Scientist: The target is a DNA alkylation repair enzyme from Bacillus thermotolerans: MSWLSSLIVKKSWWDTIDVLSPRIIGDMFSRNNELIDLFADQWIEDENIWLQRSAILYQLYYKDKTDEERLFRYIVRRADSKEFFVQKAIGWALRQYAKTRPESVRDFVASHDLKPLSKREALKHLK

The starting design is a 69-residue minibinder: SNKIIKAIPTIIKIIILLIKKAITRIKLKILGKNDPEAKQYYEHELEDINEDIMVSVVDLEDELKAIAQ

Structure prediction before any mutation:
Amino acid sequence: MSWLSSLIVKKSWWDTIDVLSPRIIGDMFSRNNELIDLFADQWIEDENIWLQRSAILYQLYYKDKTDEERLFRYIVRRADSKEFFVQKAIGWALRQYAKTRPESVRDFVASHDLKPLSKREALKHLK
Amino acid sequence: SNKIIKAIPTIIKIIILLIKKAITRIKLKILGKNDPEAKQYYEHELEDINEDIMVSVVDLEDELKAIAQ
Repeated sequence: MSWLSSLIVKKSWWDTIDVLSPRIIGDMFSRNNELIDLFADQWIEDENIWLQRSAILYQLYYKDKTDEERLFRYIVRRADSKEFFVQKAIGWALRQYAKTRPESVRDFVASHDLKPLSKREALKHLK
Repeated sequence: SNKIIKAIPTIIKIIILLIKKAITRIKLKILGKNDPEAKQYYEHELEDINEDIMVSVVDLEDELKAIAQ
């Protein structure tokens, strides 16, 4: 727990490892679902924005295996964030999930008060 | 076959994006040091580049899986 969180906060998302971290963390959690309750639920509540961002993005490439309830709950939890990198993560997660469930994302964005950046990025490729 | 040909553009795109990232990181360090607006601009540019890299890496993985079959 503390070790994995420490790696995330010590490694800037600007580094190459941060580019791949959603895929690495996502793969780890997909194999060990109990880790989601241990780490992701705590990360979304943490004050550190890089932990919050990791909680939002770990499902980025889960496609039809996405836990939609958890994804949307995490996004709602941080929807009022003033942090650019959190707003961008929300937009990215929704944009990617829209490739799998476009109507679910459209309905979610219409029914929730997202920051303009998050909303624009989420809807970027929707018809 | 056409499978190999499809992967070449994706590899080239990733290389170009990695070069663009390296240049933008240099701009961030030099131009963003004492200019908060420039810092924010290049940080946002890097985020967009990182998103594009990740999409392209996933595309390459899918193309390579198709070749391996």

What does the site look like?

Colleague: The target's helices supply P22, R23, R53, F84, F85, K88, W92, R95, Q96 and K99, and its loops add W14, T16, S21, Y61 and K63. Every structure and binding effect we discuss comes from computation rather than measurement.

Scientist: Tell me what N50M with E51M, in the binder's second helix, does to affinity for the target.

Colleague: It leaves predicted affinity about unchanged. Two polar side chains become flexible, hydrophobic ones, but neither version can be placed reliably on the target, so there are no contacts to interpret. The starting design remains the parent sequence.

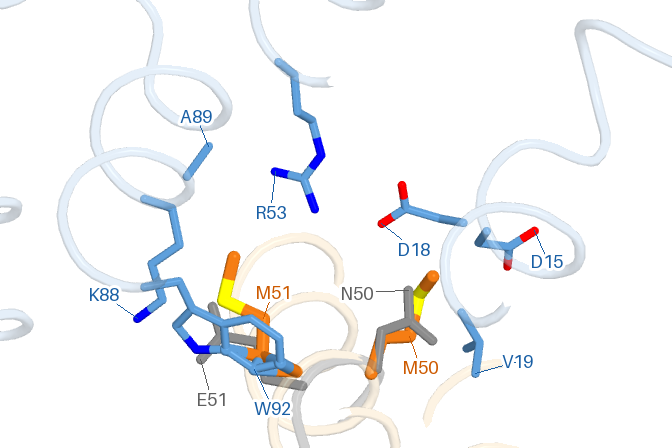
N50M and E51M, with old side chains in gray, new ones in orange, and target residues including R53, K88 and W92 in blue. In every panel, a dashed line is a polar contact in that particular model; the description keeps to bonds found in a majority of the models.

Scientist: Would a mutant with E47Y and E51V, on the same helix, bind weaker than the parent sequence, or stronger?

Colleague: Weaker, the prediction says, so both changes are dropped. Two acids give way to an aromatic and a branched hydrophobic residue. The binding geometry is uncertain before and after, leaving the cause open.

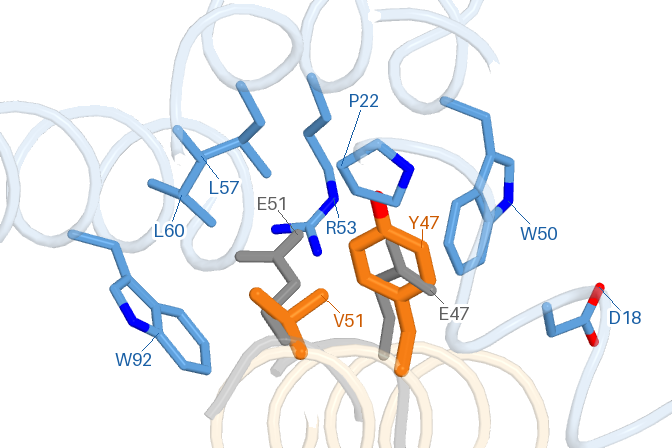
E47Y and E51V with target W50, R53 and W92, the old binder laid onto the new pose.

Scientist: Is it correct to say that K21R in the first helix, with E51Q in the second, outperforms the parent sequence?

Colleague: Yes, it is predicted to bind better, and this becomes the parent sequence. A credible pose now emerges, with binder Q51 resting against target W92 and hydrogen bonding to target R95. Binder R21 has no lasting contact. That points toward the glutamine, though the paired changes prevent us from assigning credit.

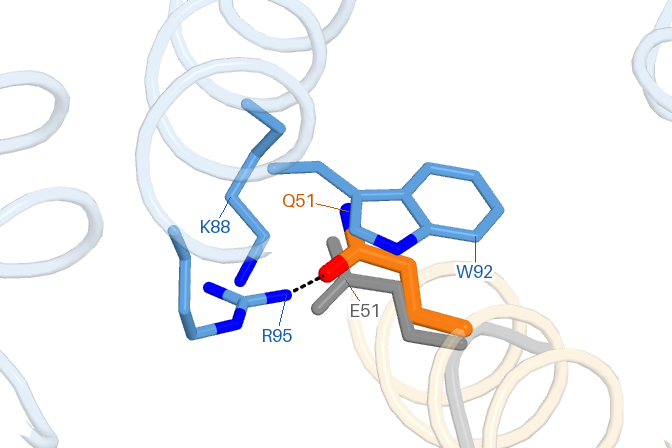
E51Q with target K88, W92 and R95.

Scientist: R21G with R25E, both in the first helix, would impair recognition of the target. True?

Colleague: True, predicted recognition suffers badly. Neither arginine holds on to the target consistently, yet the mutant has no dependable pose. Glycine may destabilize the helix, or the charge reversal may be unfavorable; the contacts don't tell us.

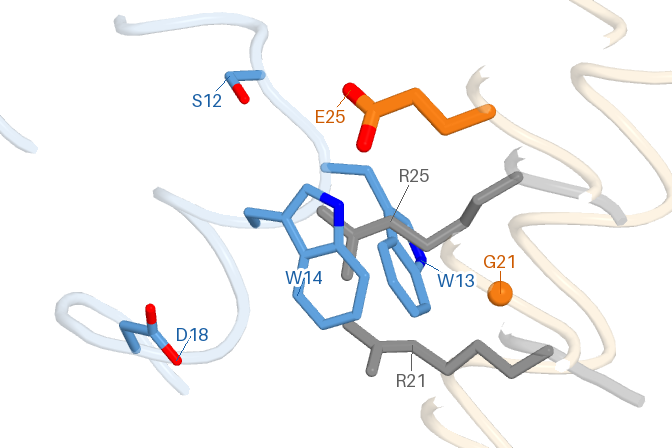
R21G and R25E with target S12, W13, W14 and D18.

Scientist: Tell me what L46W with E47L does to affinity.

Colleague: It lowers computed affinity sharply. In the parent sequence's second helix, L46 lies against target W14, while E47 forms a salt bridge with target R53 and nestles among target F84, F85 and K88. The mutant's placement is uncertain. Leucine cannot make that bridge, and tryptophan may be too bulky, so either could be responsible.

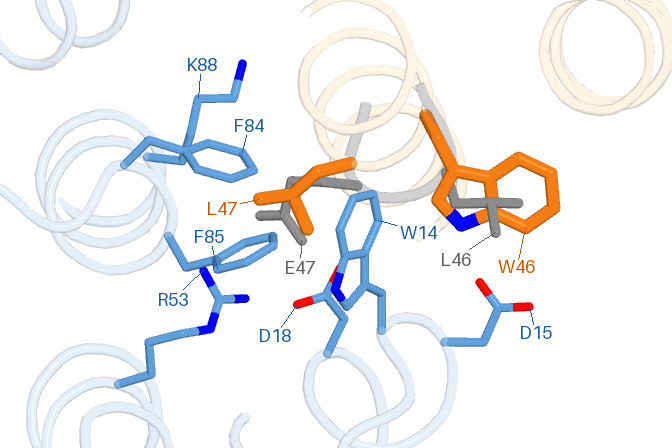
L46W and E47L with target W14, R53, F84, F85 and K88.

Scientist: Would V55D, further along the second helix, bind weaker or stronger?

Colleague: Much stronger, by prediction, and it joins the parent sequence. Valine only grazes target Y61, W92, Q96 and K99. Aspartate makes a salt bridge with target R95 and hydrogen bonds to target Y61, W92 and Q96, including a backbone bond with Y61. It also sits closely against W92 and Q96. Despite its aromatic rings, this pocket seems to reward a charged acceptor for its hydrogen bond donors.

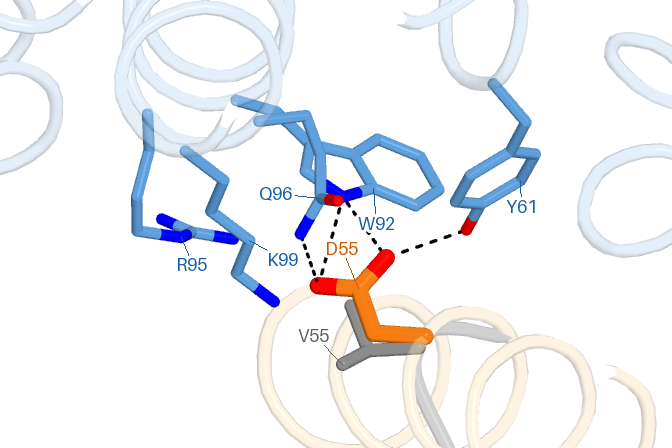
V55D with target Y61, W92, R95, Q96 and K99.

Scientist: Is it correct that R21D with M54I outperforms the parent sequence?

Colleague: No, it is expected to bind less well. Binder position 21 has no stable contact either way. On the second helix, M54 reaches target V19, P22, Y61 and W92, whereas isoleucine keeps only the aromatic partners. Shorter reach is a plausible cause, although R21D may contribute.

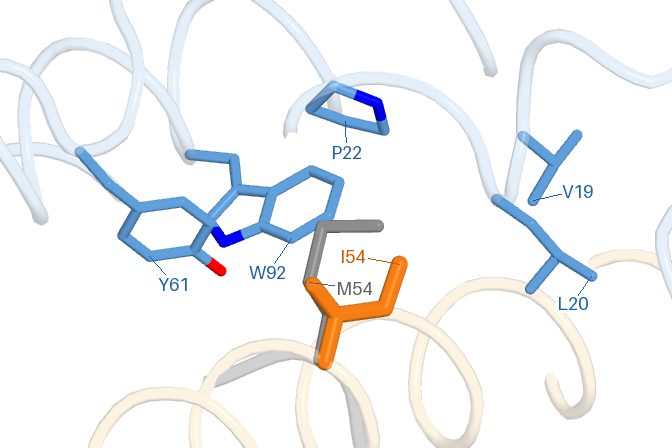
M54I with target V19, P22, Y61 and W92, the old binder laid onto the new pose.

Scientist: H44V with E47D, both in the second helix, would impair recognition. True?

Colleague: True, modelled recognition is poorer. Valine keeps histidine's contact with target F84 and adds target K88, and binder Q40 now meets F84 too. Aspartate bridges to target R53 and K88 and avoids glutamate's close approach to the like-charged target D18, but loses its own packing against F84. With so many apparent gains, the contacts don't readily explain the decline.

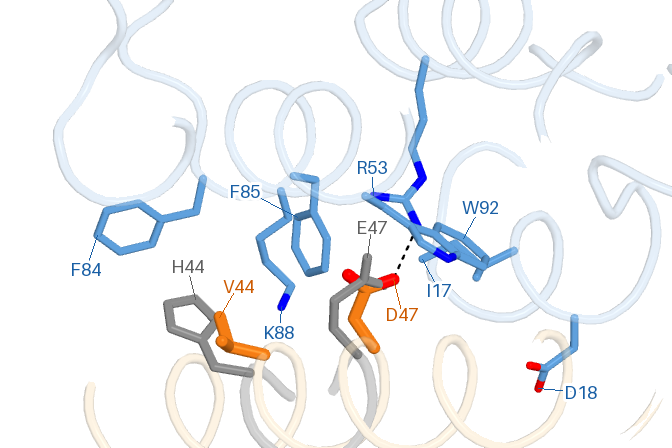
H44V and E47D with target D18, R53, F84, F85 and K88.

Scientist: Tell me what E43Q does to affinity.

Colleague: Predicted affinity stays about level, so the parent sequence keeps E43. Here that second-helix glutamate only brushes target W14 and F85, and glutamine brushes F85 alone. Its charge appears to matter little.

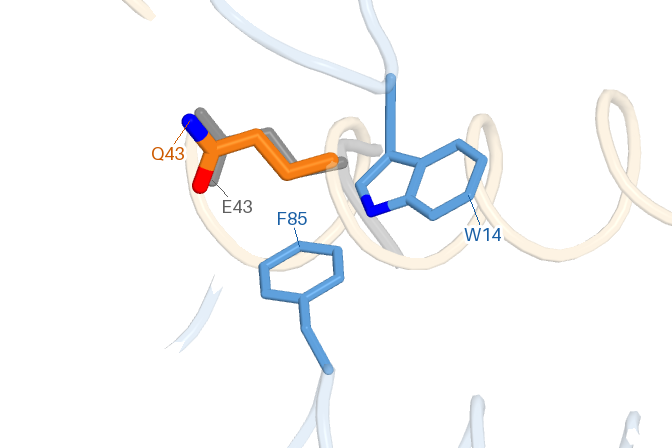
E43Q with target W14 and F85.

Scientist: Would the P9K mutant bind weaker than the parent sequence, or stronger?

Colleague: Stronger, according to the prediction, and K9 is carried forward. Neither residue makes a persistent target contact, so the interface offers no direct explanation. Position 9 is in the binder's first helix, and replacing proline, which lacks a backbone amide hydrogen, may steady that helix.

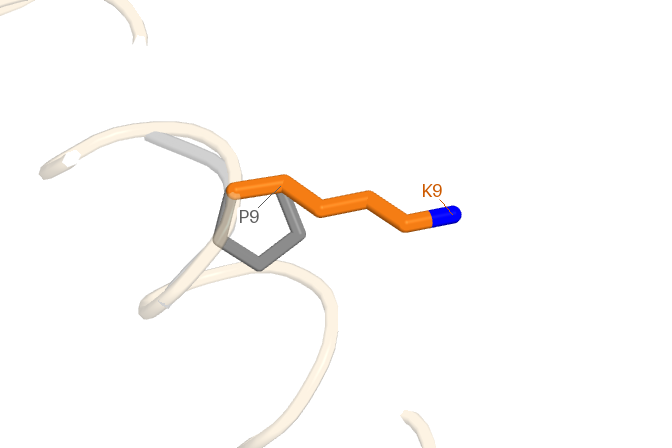
P9K, with no target residue near enough to be drawn.

Scientist: Is it correct to say that D55I outperforms this parent sequence?

Colleague: No, its predicted binding is far weaker. Aspartate's salt bridge to target R95 and hydrogen bonds to target Y61 and W92 give way to glancing contacts, much as with valine. Binder E43 also loses its packing against target W14, and binder M54 against target P22. A branched hydrocarbon apparently cannot satisfy this pocket.

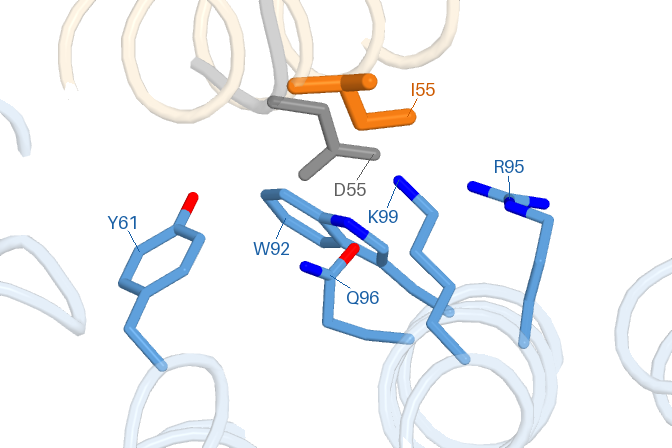
D55I with target Y61, W92, R95, Q96 and K99.

Scientist: Q51R would impair recognition of the target. True?

Colleague: True, the predicted loss is large. Arginine still lies against target W92 and gains a salt bridge to target E121, but it gives up glutamine's hydrogen bond to target R95 and brings positive charge near target K88, R95 and K124. Binder D55 gains packing against target Y61 but loses its bridge to R95. Repulsion and the disturbed neighbor probably outweigh the gains.

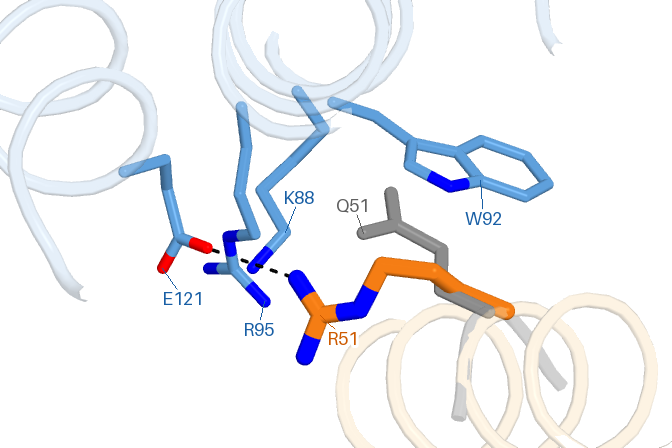
Q51R with target K88, W92, R95 and E121.

Scientist: Tell me what M54V does to affinity.

Colleague: It lowers expected affinity greatly. Methionine in this parent sequence spans target P22, R23, Y61 and W92. Valine keeps the aromatics and touches target V19, but misses P22 and R23. Next door, binder D55 loses its hydrogen bonds with Y61 and its packing against W92. New hydrogen bonds, from binder D55 to target Q96 and binder Q51 to the target K88 backbone, seem insufficient to compensate. Methionine's length may help seat the whole patch.

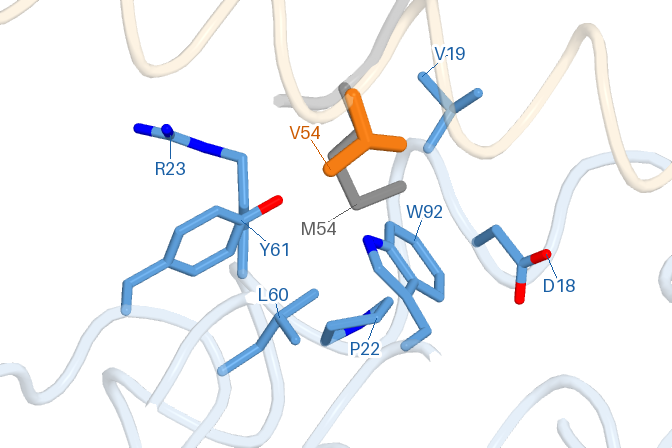
M54V with target V19, P22, R23, Y61 and W92.

Scientist: Would M54L with D55L bind weaker or stronger?

Colleague: Far weaker, as modelled, and no trustworthy pose remains. Leucine at 55 cannot reproduce aspartate's polar bonds to target Y61, W92 and R95, and at 54 it lacks methionine's reach. Both ideas fit the earlier mutants, but their shares cannot be separated.

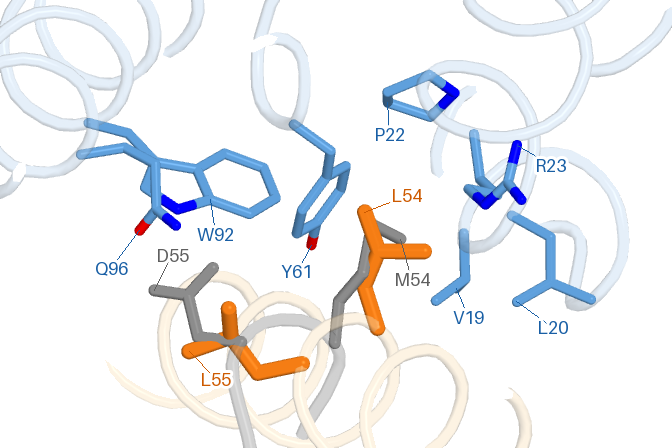
M54L and D55L with target P22, R23, Y61, W92 and Q96.

Scientist: Is it correct that E47D with D55N outperforms the parent sequence?

Colleague: No, it falls far behind in predicted binding, and its position on the target becomes uncertain. One change shortens the acid that pairs with target R53, and the other neutralizes the acid that pairs with target R95. Both look conservative, but length, charge or both seem to matter here.

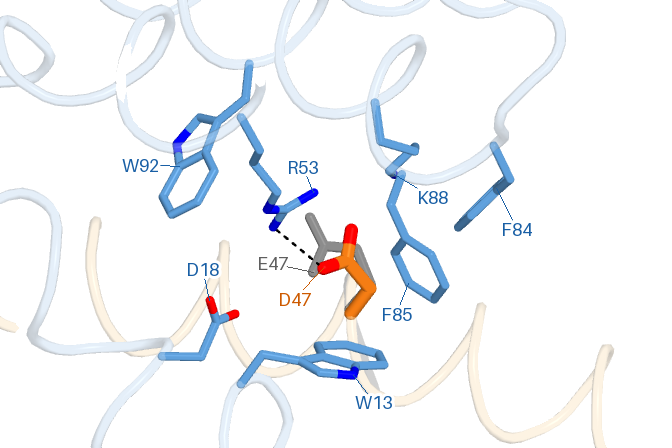
E47D with target R53, F84, F85 and K88.

Scientist: L28H in the first helix, with E61R in the second, would impair recognition. True?

Colleague: True, recognition is predicted to weaken. Histidine settles against target W14, which leucine only skims. However, binder E61 forms a salt bridge with target R23, and arginine replaces that with a positive charge near target R23 and K63. The reversal is the likelier cause, though it isn't isolated.

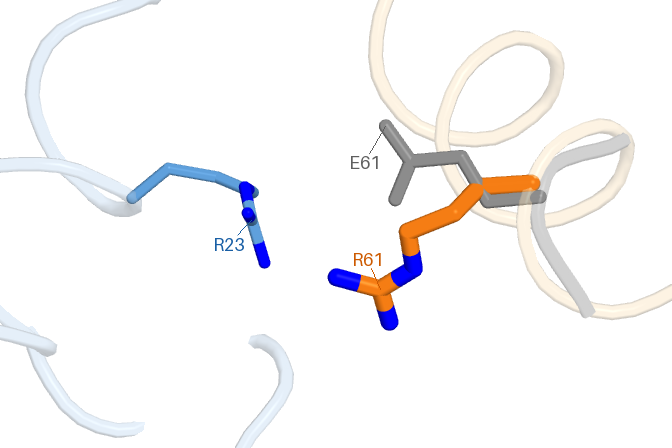
E61R with target R23.

Scientist: Tell me what E47S does to affinity.

Colleague: It cuts predicted affinity severely. Serine contacts target W14 but gives up the bridge to target R53 and the packing against target F84, F85 and K88. Binder Q51 also loses its hydrogen bond to target R95. This single change suggests that glutamate does two jobs, with its carbon chain lying along the aromatics and its tip pairing with arginine.

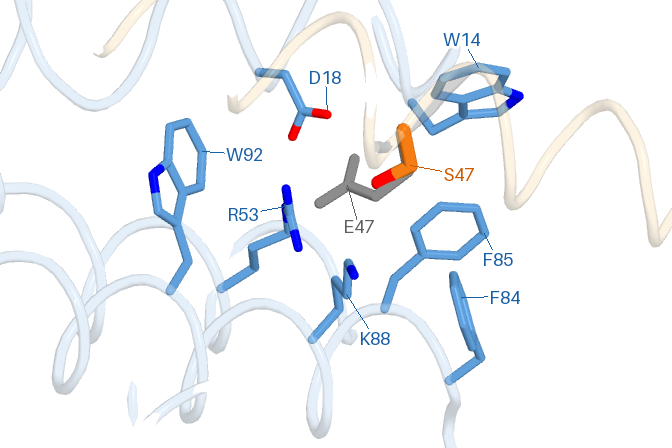
E47S with target W14, R53, F84, F85 and K88.

Scientist: Would R21Y bind weaker than the parent sequence, or stronger?

Colleague: Probably neither; the predictions are roughly equal, and R21 stays. Tyrosine leans on target I17, where arginine has no regular partner, and binder M54 gains a backbone hydrogen bond with target Y61. Added contacts need not improve a design.

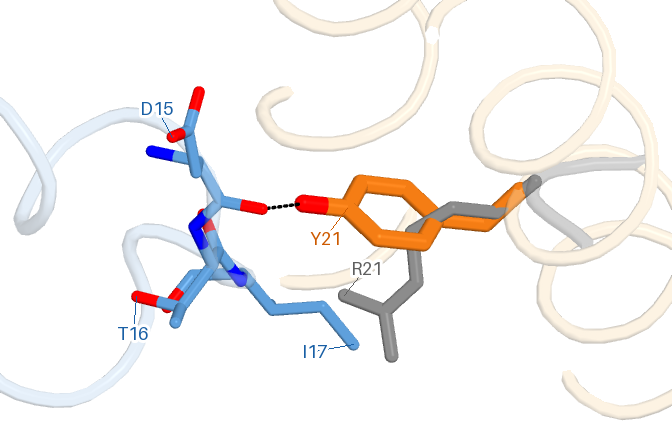
R21Y with target D15, T16 and I17.

Scientist: Is it correct to say that R25A outperforms the parent sequence?

Colleague: No, its computed binding is weaker. This first-helix arginine only just reaches target T16, and alanine has no sustained contact. So faint a touch hardly explains the result; an effect on the binder's fold or charge is possible.

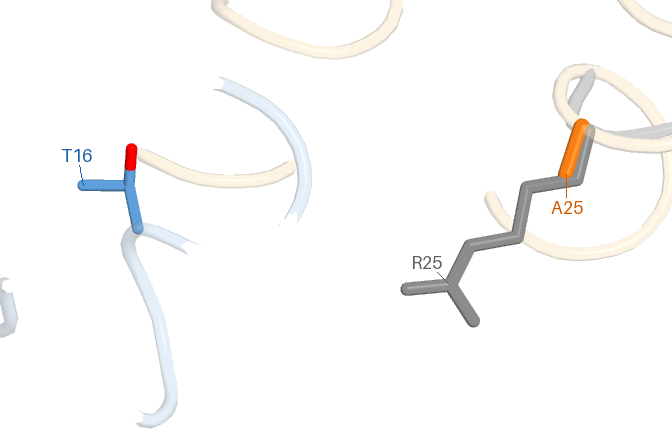
R25A with target T16.

Scientist: Which design comes out best overall?

Colleague: The one carrying P9K, K21R, E51Q and V55D. It is predicted to bind far better than the start, with a confidently modelled interface: SNKIIKAIKTIIKIIILLIKRAITRIKLKILGKNDPEAKQYYEHELEDINQDIMDSVVDLEDELKAIAQ

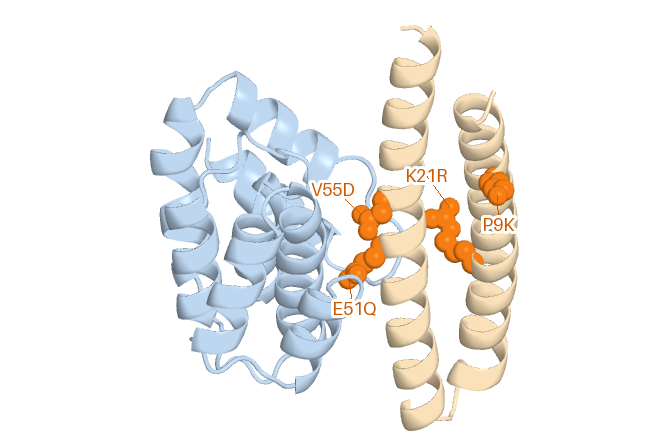
The whole final complex, with the target in pale blue, the binder in pale orange, and side chains that differ from the start as orange spheres.

Scientist: So what does this target want from a binder?

Colleague: The predictions favor a second helix that combines packing against the target's aromatics with polar partners for its basic residues. At binder position 47, they favor glutamate, long enough to lie along target F84 and F85 while pairing with R53. At 51, neutral glutamine fits against target W92 and bonds to R95. At 54, long, flexible methionine stretches from target Y61 and W92 to P22 and R23. At 55, aspartate links target Y61, W92 and R95.

Around that core, binder D48, E61 and D62 pair with target K88, R23 and K63, respectively. Binder E43 rests against target W14, binder H44 against target F84, and binder V58 against target R23 and Y61, though these outer positions are less well explored. In the first helix, the predictions prefer lysine to proline at 9 and arginine to alanine at 25, while 21 accepts arginine or tyrosine.

They argue against shortening or neutralizing the acid at 47, shorter branched residues at 54, hydrophobic residues at 55, and positive charge facing the target's basic residues at 51 and probably at 61.